# Substitutions in a minibinder against the NUDIX enzyme YjhB

The target was the ADP-ribose pyrophosphatase YjhB from Sporolactobacillus, a member of the NUDIX family. Its binding site consisted mostly of loops, bordered by strand residues and part of a helix. All structures and binding effects described here were computed, not measured.

Target sequence: MGYVQDLRRKLGHDPVMLVGAVAIIHDGNGAVLLQKRKFPIGSWGLPGGLMELGESAEQTAIREVREETGLTVSGLQLFQVYSGTKTPSVADNGDQYYPVTIAYVTDTFEGKWKIDPEESETFEFRKQHELPKLILKNQRKIIDDYFNCQNKK

Starting 89-residue binder: GFEEFMAKLKKILEEEDVATAMRRMIEAIREAIEAGSGESGMTKDELEYFIRQARALINELDVFTEEDRRELLRMVDELDRLLEGYRDN

Backbone model:
Amino acid sequence: MGYVQDLRRKLGHDPVMLVGAVAIIHDGNGAVLLQKRKFPIGSWGLPGGLMELGESAEQTAIREVREETGLTVSGLQLFQVYSGTKTPSVADNGDQYYPVTIAYVTDTFEGKWKIDPEESETFEFRKQHELPKLILKNQRKIIDDYFNCQNKK
Amino acid sequence: GFEEFMAKLKKILEEEDVATAMRRMIEAIREAIEAGSGESGMTKDELEYFIRQARALINELDVFTEEDRRELLRMVDELDRLLEGYRDN
Repeated sequence: MGYVQDLRRKLGHDPVMLVGAVAIIHDGNGAVLLQKRKFPIGSWGLPGGLMELGESAEQTAIREVREETGLTVSGLQLFQVYSGTKTPSVADNGDQYYPVTIAYVTDTFEGKWKIDPEESETFEFRKQHELPKLILKNQRKIIDDYFNCQNKK
Repeated sequence: GFEEFMAKLKKILEEEDVATAMRRMIEAIREAIEAGSGESGMTKDELEYFIRQARALINELDVFTEEDRRELLRMVDELDRLLEGYRDN
């Protein structure tokens, strides 16, 4: 986690563009793994996070999933790239950034659950009709696109 | 204290109408600020954390009309002003 802090130390509080990766982890039965976050309280999203220097976006998704859940994912396939948000995202310290988010899909995950209690309340597999109401805006479209894509199959 | 208040806010956020839930959350934070540290069992920093939580929800969810978002943000800004007078015990 050094790159974003280093960037801010050098650039101050000006808005920046940051690249992140998220994982759509599905169970093969129509459900996608969602994170119930500690911040903001009550909100839900996809596991993932921001790229560090020297990482590929795929490596970012794998690292963040392992850090947050204890699971190791593999067989990641590029789903879509999301960019061009009209308003900035806000980190918990108030810093603003415009994300480019690279979304991967996989059904291959293994290992033992070890949820990071600092970032997550829980993780749950949810079907489309079970989606929680409080999904982060920047990830809502990703989740909806995934389910719409699956509904065509 | 902090854990009890966190649990209270989580319960409030189960409300079906998200705008109603947010108004109740903000009011609960206001009541805790006005009650003072002896009654709330919370520090100024802990209350500031909950204000940041409310602001983040309003900004990061797309479930609000623009009118509701503006009103909710104004209510949260008022909490920051109220917190200025809060004293830790």

The site included target residues Lys38 to Ile41, Pro88 to Asp92, Glu121 and Lys133 to Lys137. Each variant was built from, and compared with, the best design so far, called the working design. All substitutions were in the binder.

## Contacts from the first three helices

The first variant combined V18D and E60R. Binder Val18, in helix 2, had packed against target Lys133 and Leu134, while Glu60, in helix 3, hydrogen-bonded to the backbones of target Val90 and Lys137. Predicted affinity fell. Asp18 only grazed its neighbors, perhaps because a carboxylate suits a leucine surface poorly. Arg60 gained a salt bridge to target Asp92 but lost the Val90 bond and approached the like-charged Arg37.

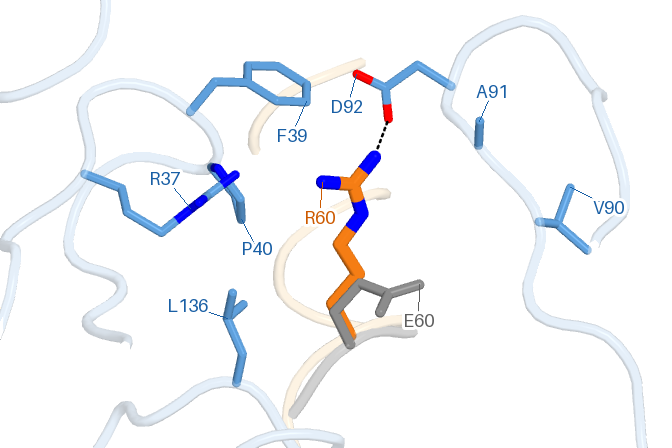
E60R is shown near target Arg37, Val90 and Asp92, with the old side chain gray, the new one orange and target residues blue. These views use one predicted model apiece and draw its polar contacts as dashes; some don't hold up in repeat predictions, and the text doesn't count them.

M6R and V18P changed Met6, which lay against target Ile41 from helix 1, and Val18, beside target Lys133 and Leu134. The pair was expected to enhance affinity and entered the working design. Arg6 kept the Ile41 contact and added a salt bridge to target Glu121 and a hydrogen bond to the Lys38 backbone, despite that lysine's charge. Pro18 preserved the packing and may have steadied the start of helix 2. Either could have supplied the gain.

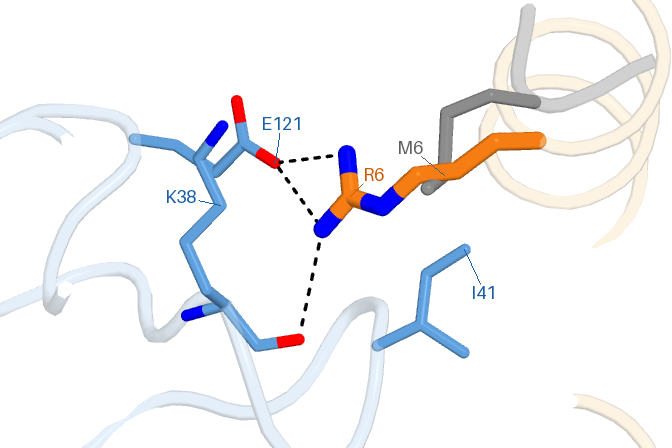
M6R is shown with target Lys38, Ile41 and Glu121.

Q53R, L57I and N59Y all lay in helix 3. Gln53 had rested on target Phe39, Pro40 and Ile41 and hydrogen-bonded to the Ile41 backbone. Leu57 had touched Pro40 and Ile41, and the backbone of Asn59 bonded to target Lys137. Predicted affinity dropped sharply, and the binder could not be placed reliably. Disturbed packing around Pro40 was one possible cause.

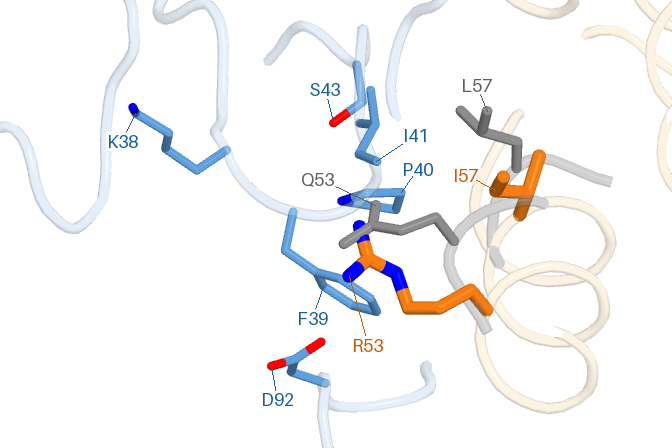
Q53R and L57I are shown with target Phe39, Pro40 and Ile41.

## Around target Lys133 and Pro40

E16N and L61R altered two binder loops, where Glu16 formed a salt bridge with target Lys133 and Leu61 lay against target Leu134, Ile135 and Leu136. The variant was predicted to destabilize the complex greatly. Asn16 made no lasting contact, Arg61 kept only Leu134, and binder Leu13 and Pro18 lost their packing on that residue. A charged group probably fitted this hydrophobic stretch badly.

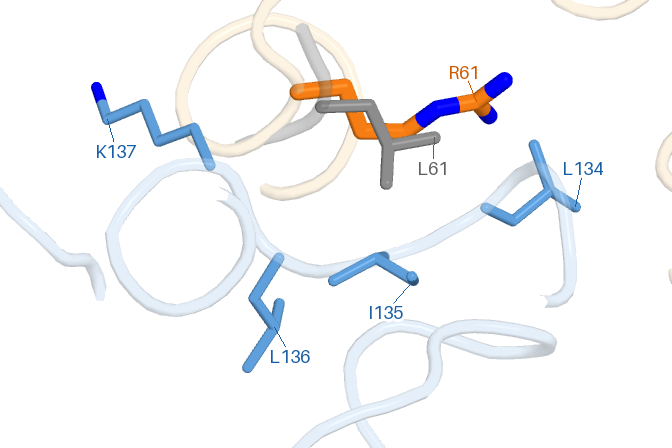
L61R is shown with target Leu134, Ile135 and Leu136.

E16R replaced the same partner of Lys133, together with A56M at an alanine that touched target Phe39 and Pro40. Predicted affinity was essentially unchanged, and the working design was retained. Arg16 scarcely reached Lys133, and Met56 packed against Pro40 alone. The salt bridge thus appeared dispensable.

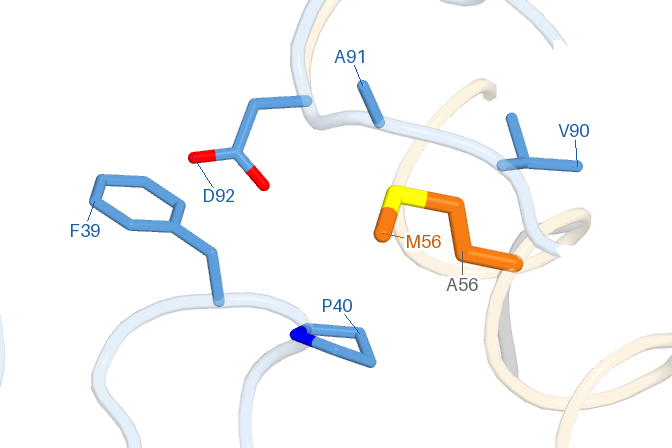
A56M is shown with target Phe39 and Pro40.

E16Y and P18W placed aromatic rings where Glu16 had paired with target Lys133 and Pro18 had covered Lys133 and Leu134. This variant was far inferior by the score. Tyr16 only brushed Lys133, while Trp18 retained Leu134. Elsewhere, binder Arg6 lost its backbone hydrogen bond, and Leu57 and Leu61 lost some packing. The bulky tryptophan may have shifted the binder.

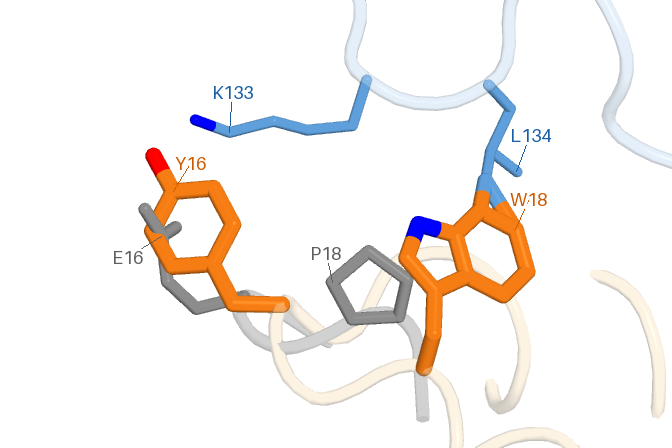
P18W and E16Y are shown with target Lys133 and Leu134.

E16T, A56L and E60K changed the residues that contacted target Lys133, the Phe39–Pro40 pair, and the Val90 and Lys137 backbones, respectively. No appreciable change in affinity was predicted, and none was kept. The Thr16 backbone bonded to Lys133, and Leu56 packed against Phe39 and Asp92. Lys60 gave up the Val90 bond but lay against Leu136 and kept the backbone link to Lys137. The new contacts may have offset those lost.

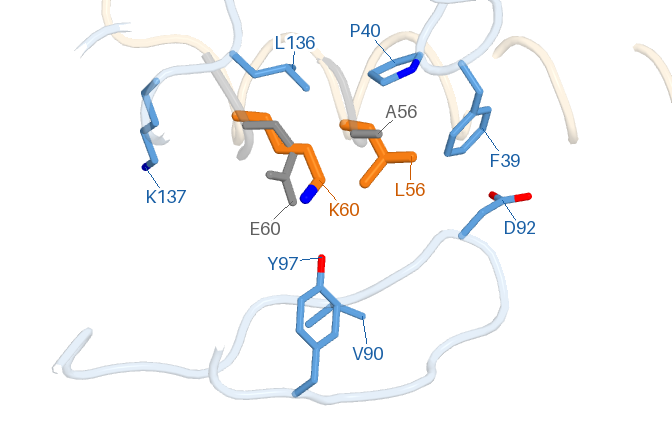
E60K and A56L are shown with target Phe39, Val90, Asp92, Leu136 and Lys137.

R6M and P18V restored two starting residues, alongside E16R. Arg6 had engaged target Lys38, Ile41 and Glu121, while Glu16 and Pro18 met Lys133, with Pro18 also on Leu134. The combination was expected to reduce affinity substantially. Met6 was left grazing Ile41, and Arg16 and Val18 hardly met Lys133. Since E16R had been tolerated alongside A56M, the reversions were the likelier cause.

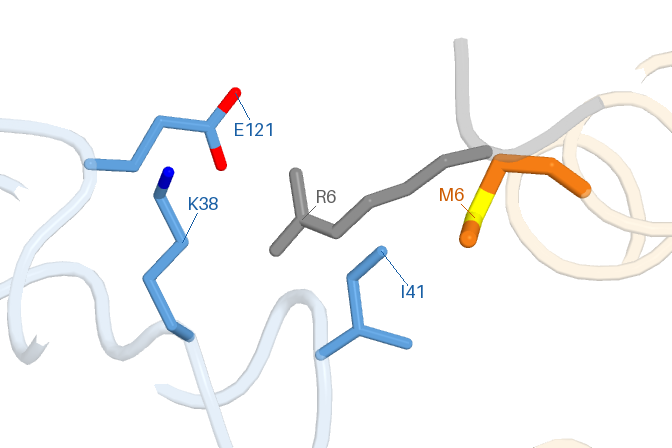
R6M is shown with target Lys38, Ile41 and Glu121.

## Helix 1 and the interface margins

E4A, K10L and L73F came next. Lys10 had packed against target Ile41 and formed a salt bridge with Glu121, whereas Glu4 and Leu73, the latter in helix 4, had no persistent target contact. Predicted affinity rose, and all three joined the working design. Leu10 packed against Ile41, while Ala4 and Phe73 stayed off the interface. Binder Arg6 still paired with Glu121 but traded its Ile41 contact and backbone bond for packing on Lys38. Leucine may have covered Ile41 better, although effects on the binder's own fold could also have contributed.

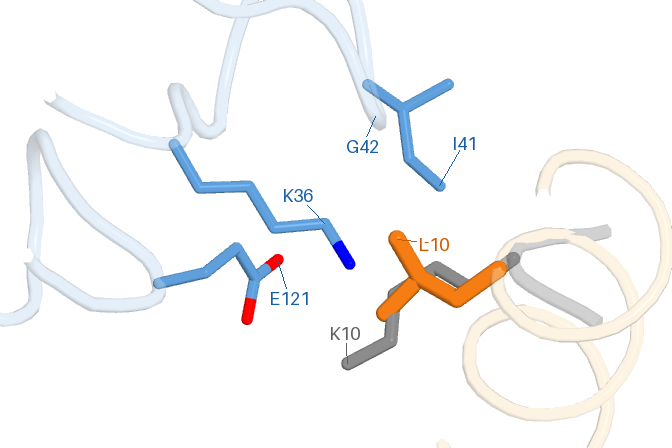
K10L is shown with target Ile41 and Glu121.

K11R, D17P and E48R involved residues with no regular target contact. The variant was level by the score and was not adopted. Pro17 skimmed target Lys133, and neither arginine engaged the target. A new salt bridge between binder Glu14 and target Lys36 brought no evident benefit.

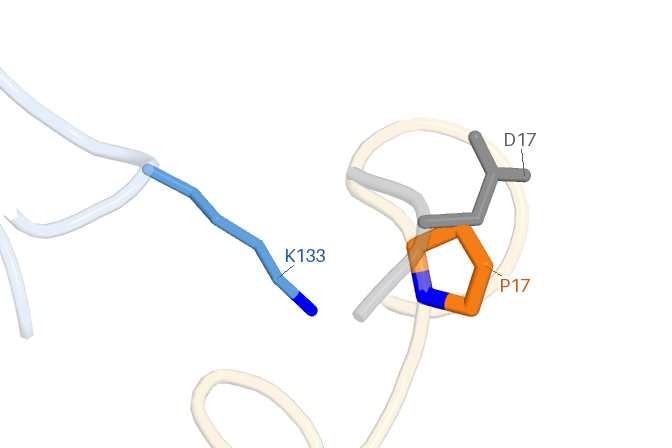
D17P is shown with target Lys133.

F2Y and E14D changed two helix 1 residues that likewise lacked lasting contacts. Predicted affinity held steady, so neither was carried forward. Asp14 formed a salt bridge with target Lys36, while Tyr2 remained unengaged. Such peripheral ion pairs often add little because water competes for both charges.

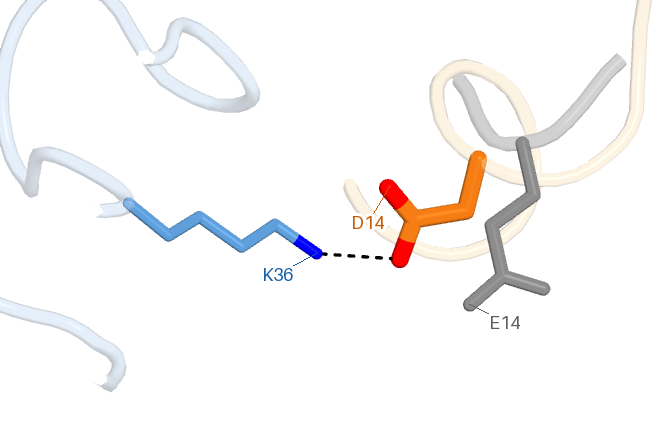
E14D is shown with target Lys36.

L9I and S37A replaced a leucine at the edge of target Ile41 and a loop serine without a target partner. The pair was predicted neither to stabilize nor to destabilize the complex and was set aside. Ile9 packed against Ile41, Ala37 stayed clear of the target, and binder Arg6 lost its packing on Lys38. Ile41 may already have been adequately covered.

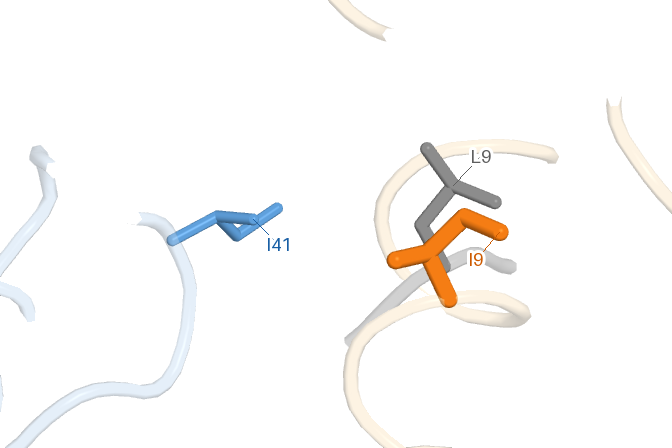
L9I is shown with target Ile41.

## Helix 3 and its partners in the target loops

R52L and A56G changed Arg52, which made slight contact with target Asp92, and Ala56, which lay on Phe39 and Pro40. Affinity was expected to stay about the same, leaving the working design in place. Leu52 packed against Phe39, possibly compensating for Gly56, which scarcely reached Phe39 or Pro40.

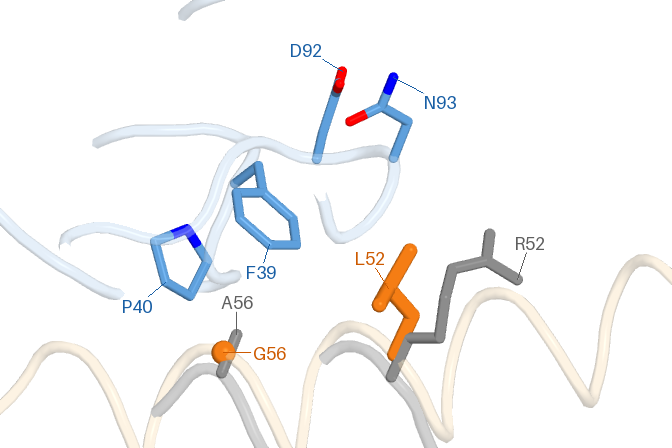
A56G and R52L are shown with target Phe39, Pro40 and Asp92.

E16K and E60I were then combined. Glu16 by now only brushed target Lys133, while Glu60 packed against Pro40 and bonded to the Val90 and Lys137 backbones. The variant was inferior by the score. Lys16 remained marginal. Ile60 touched Pro40 and Leu136 and kept the Lys137 link, but lost the Val90 bond. That loss alone was an incomplete explanation, since the Lys60 variant had tolerated it. Isoleucine's branched side chain may also have suited the helix less well.

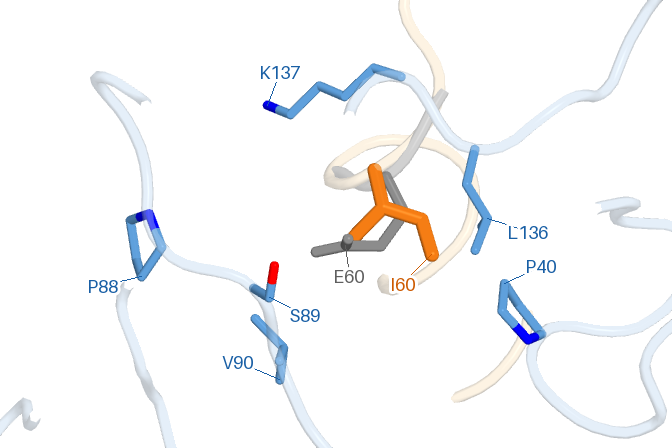
E60I is shown with target Pro40, Val90, Leu136 and Lys137.

L10Y, Q53F and N59E replaced Leu10, on target Ile41, Gln53, which touched Phe39 and Ile41 and bonded to the Ile41 backbone, and Asn59, whose backbone bonded to Lys137. Predicted affinity fell steeply, and no dependable binding pose emerged. Phenylalanine cannot reproduce glutamine's hydrogen bond, and the two rings may have crowded Ile41. As in the earlier variant that altered positions 53 and 59, no single substitution could be blamed.

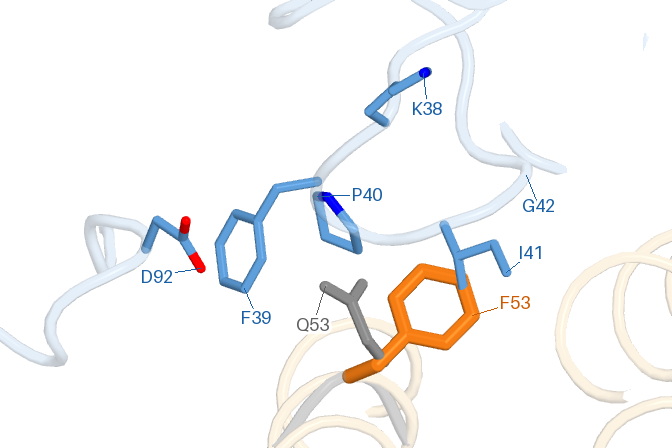
Q53F is shown with target Phe39, Pro40 and Ile41, with the variant laid onto the earlier design's pose.

L13G was paired with E60R. Leu13 had spanned target Ile41 and Leu134, and Glu60 had contacted Pro40, Val90 and Lys137. The substitutions were predicted to destabilize the complex. Gly13 barely reached Leu134, and Arg60 again lost the Val90 bond and approached target Arg37, although it packed against Pro40 and Leu136. Lost hydrophobic cover, a more flexible helix 1 and charge repulsion were all plausible causes.

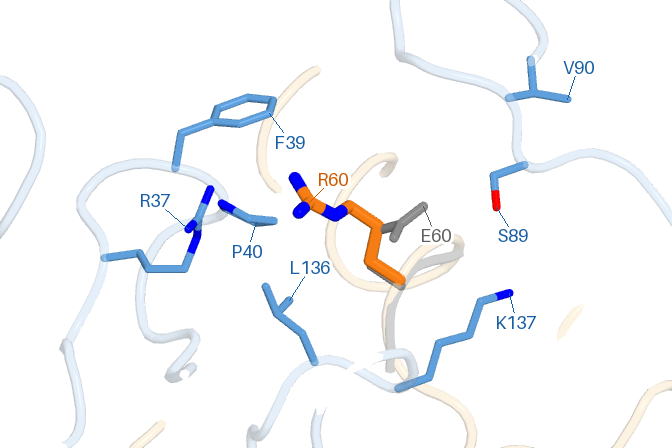
E60R is shown with target Arg37, Pro40, Val90 and Leu136.

## The resulting design and the target's preferences

The best design carried E4A, M6R, K10L, V18P and L73F. It was far superior to the starting binder by the score, and its interface was predicted with confidence.

Final sequence: GFEAFRAKLLKILEEEDPATAMRRMIEAIREAIEAGSGESGMTKDELEYFIRQARALINELDVFTEEDRRELFRMVDELDRLLEGYRDN

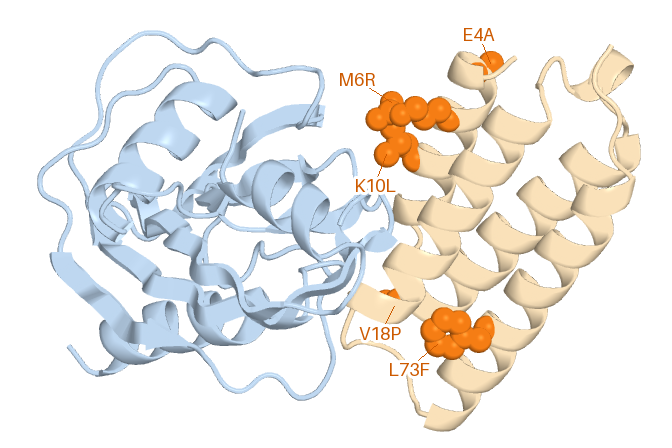
The final complex is shown with the target pale blue, the binder pale orange and side chains that differ from the start as orange spheres.

The predictions favored aliphatic cover of two target patches: Pro40 and Ile41, met by binder Leu10, Leu13 and Leu57, and Leu134 and Ile135, met by Leu13, a compact Pro18 and Leu61. They also favored Arg6 opposite target Glu121 and retention of Gln53 and Glu60, whose side chains could bond to the Ile41 and Val90 backbones. Binder residues 59 and 60 held target Lys137 through their own backbones, with Asp62 packed alongside.

Binder positions 16 and 56 accepted several side chains, and added salt bridges to target Lys36 offered no predicted advantage. Because substitutions were always combined, the individual preferences remained inferences. With that limit, the predictions argued against aspartate or tryptophan at binder position 18, glycine at 13, arginine at 60 or 61, isoleucine at 60, and bulky replacements for Gln53 made together with changes at Asn59.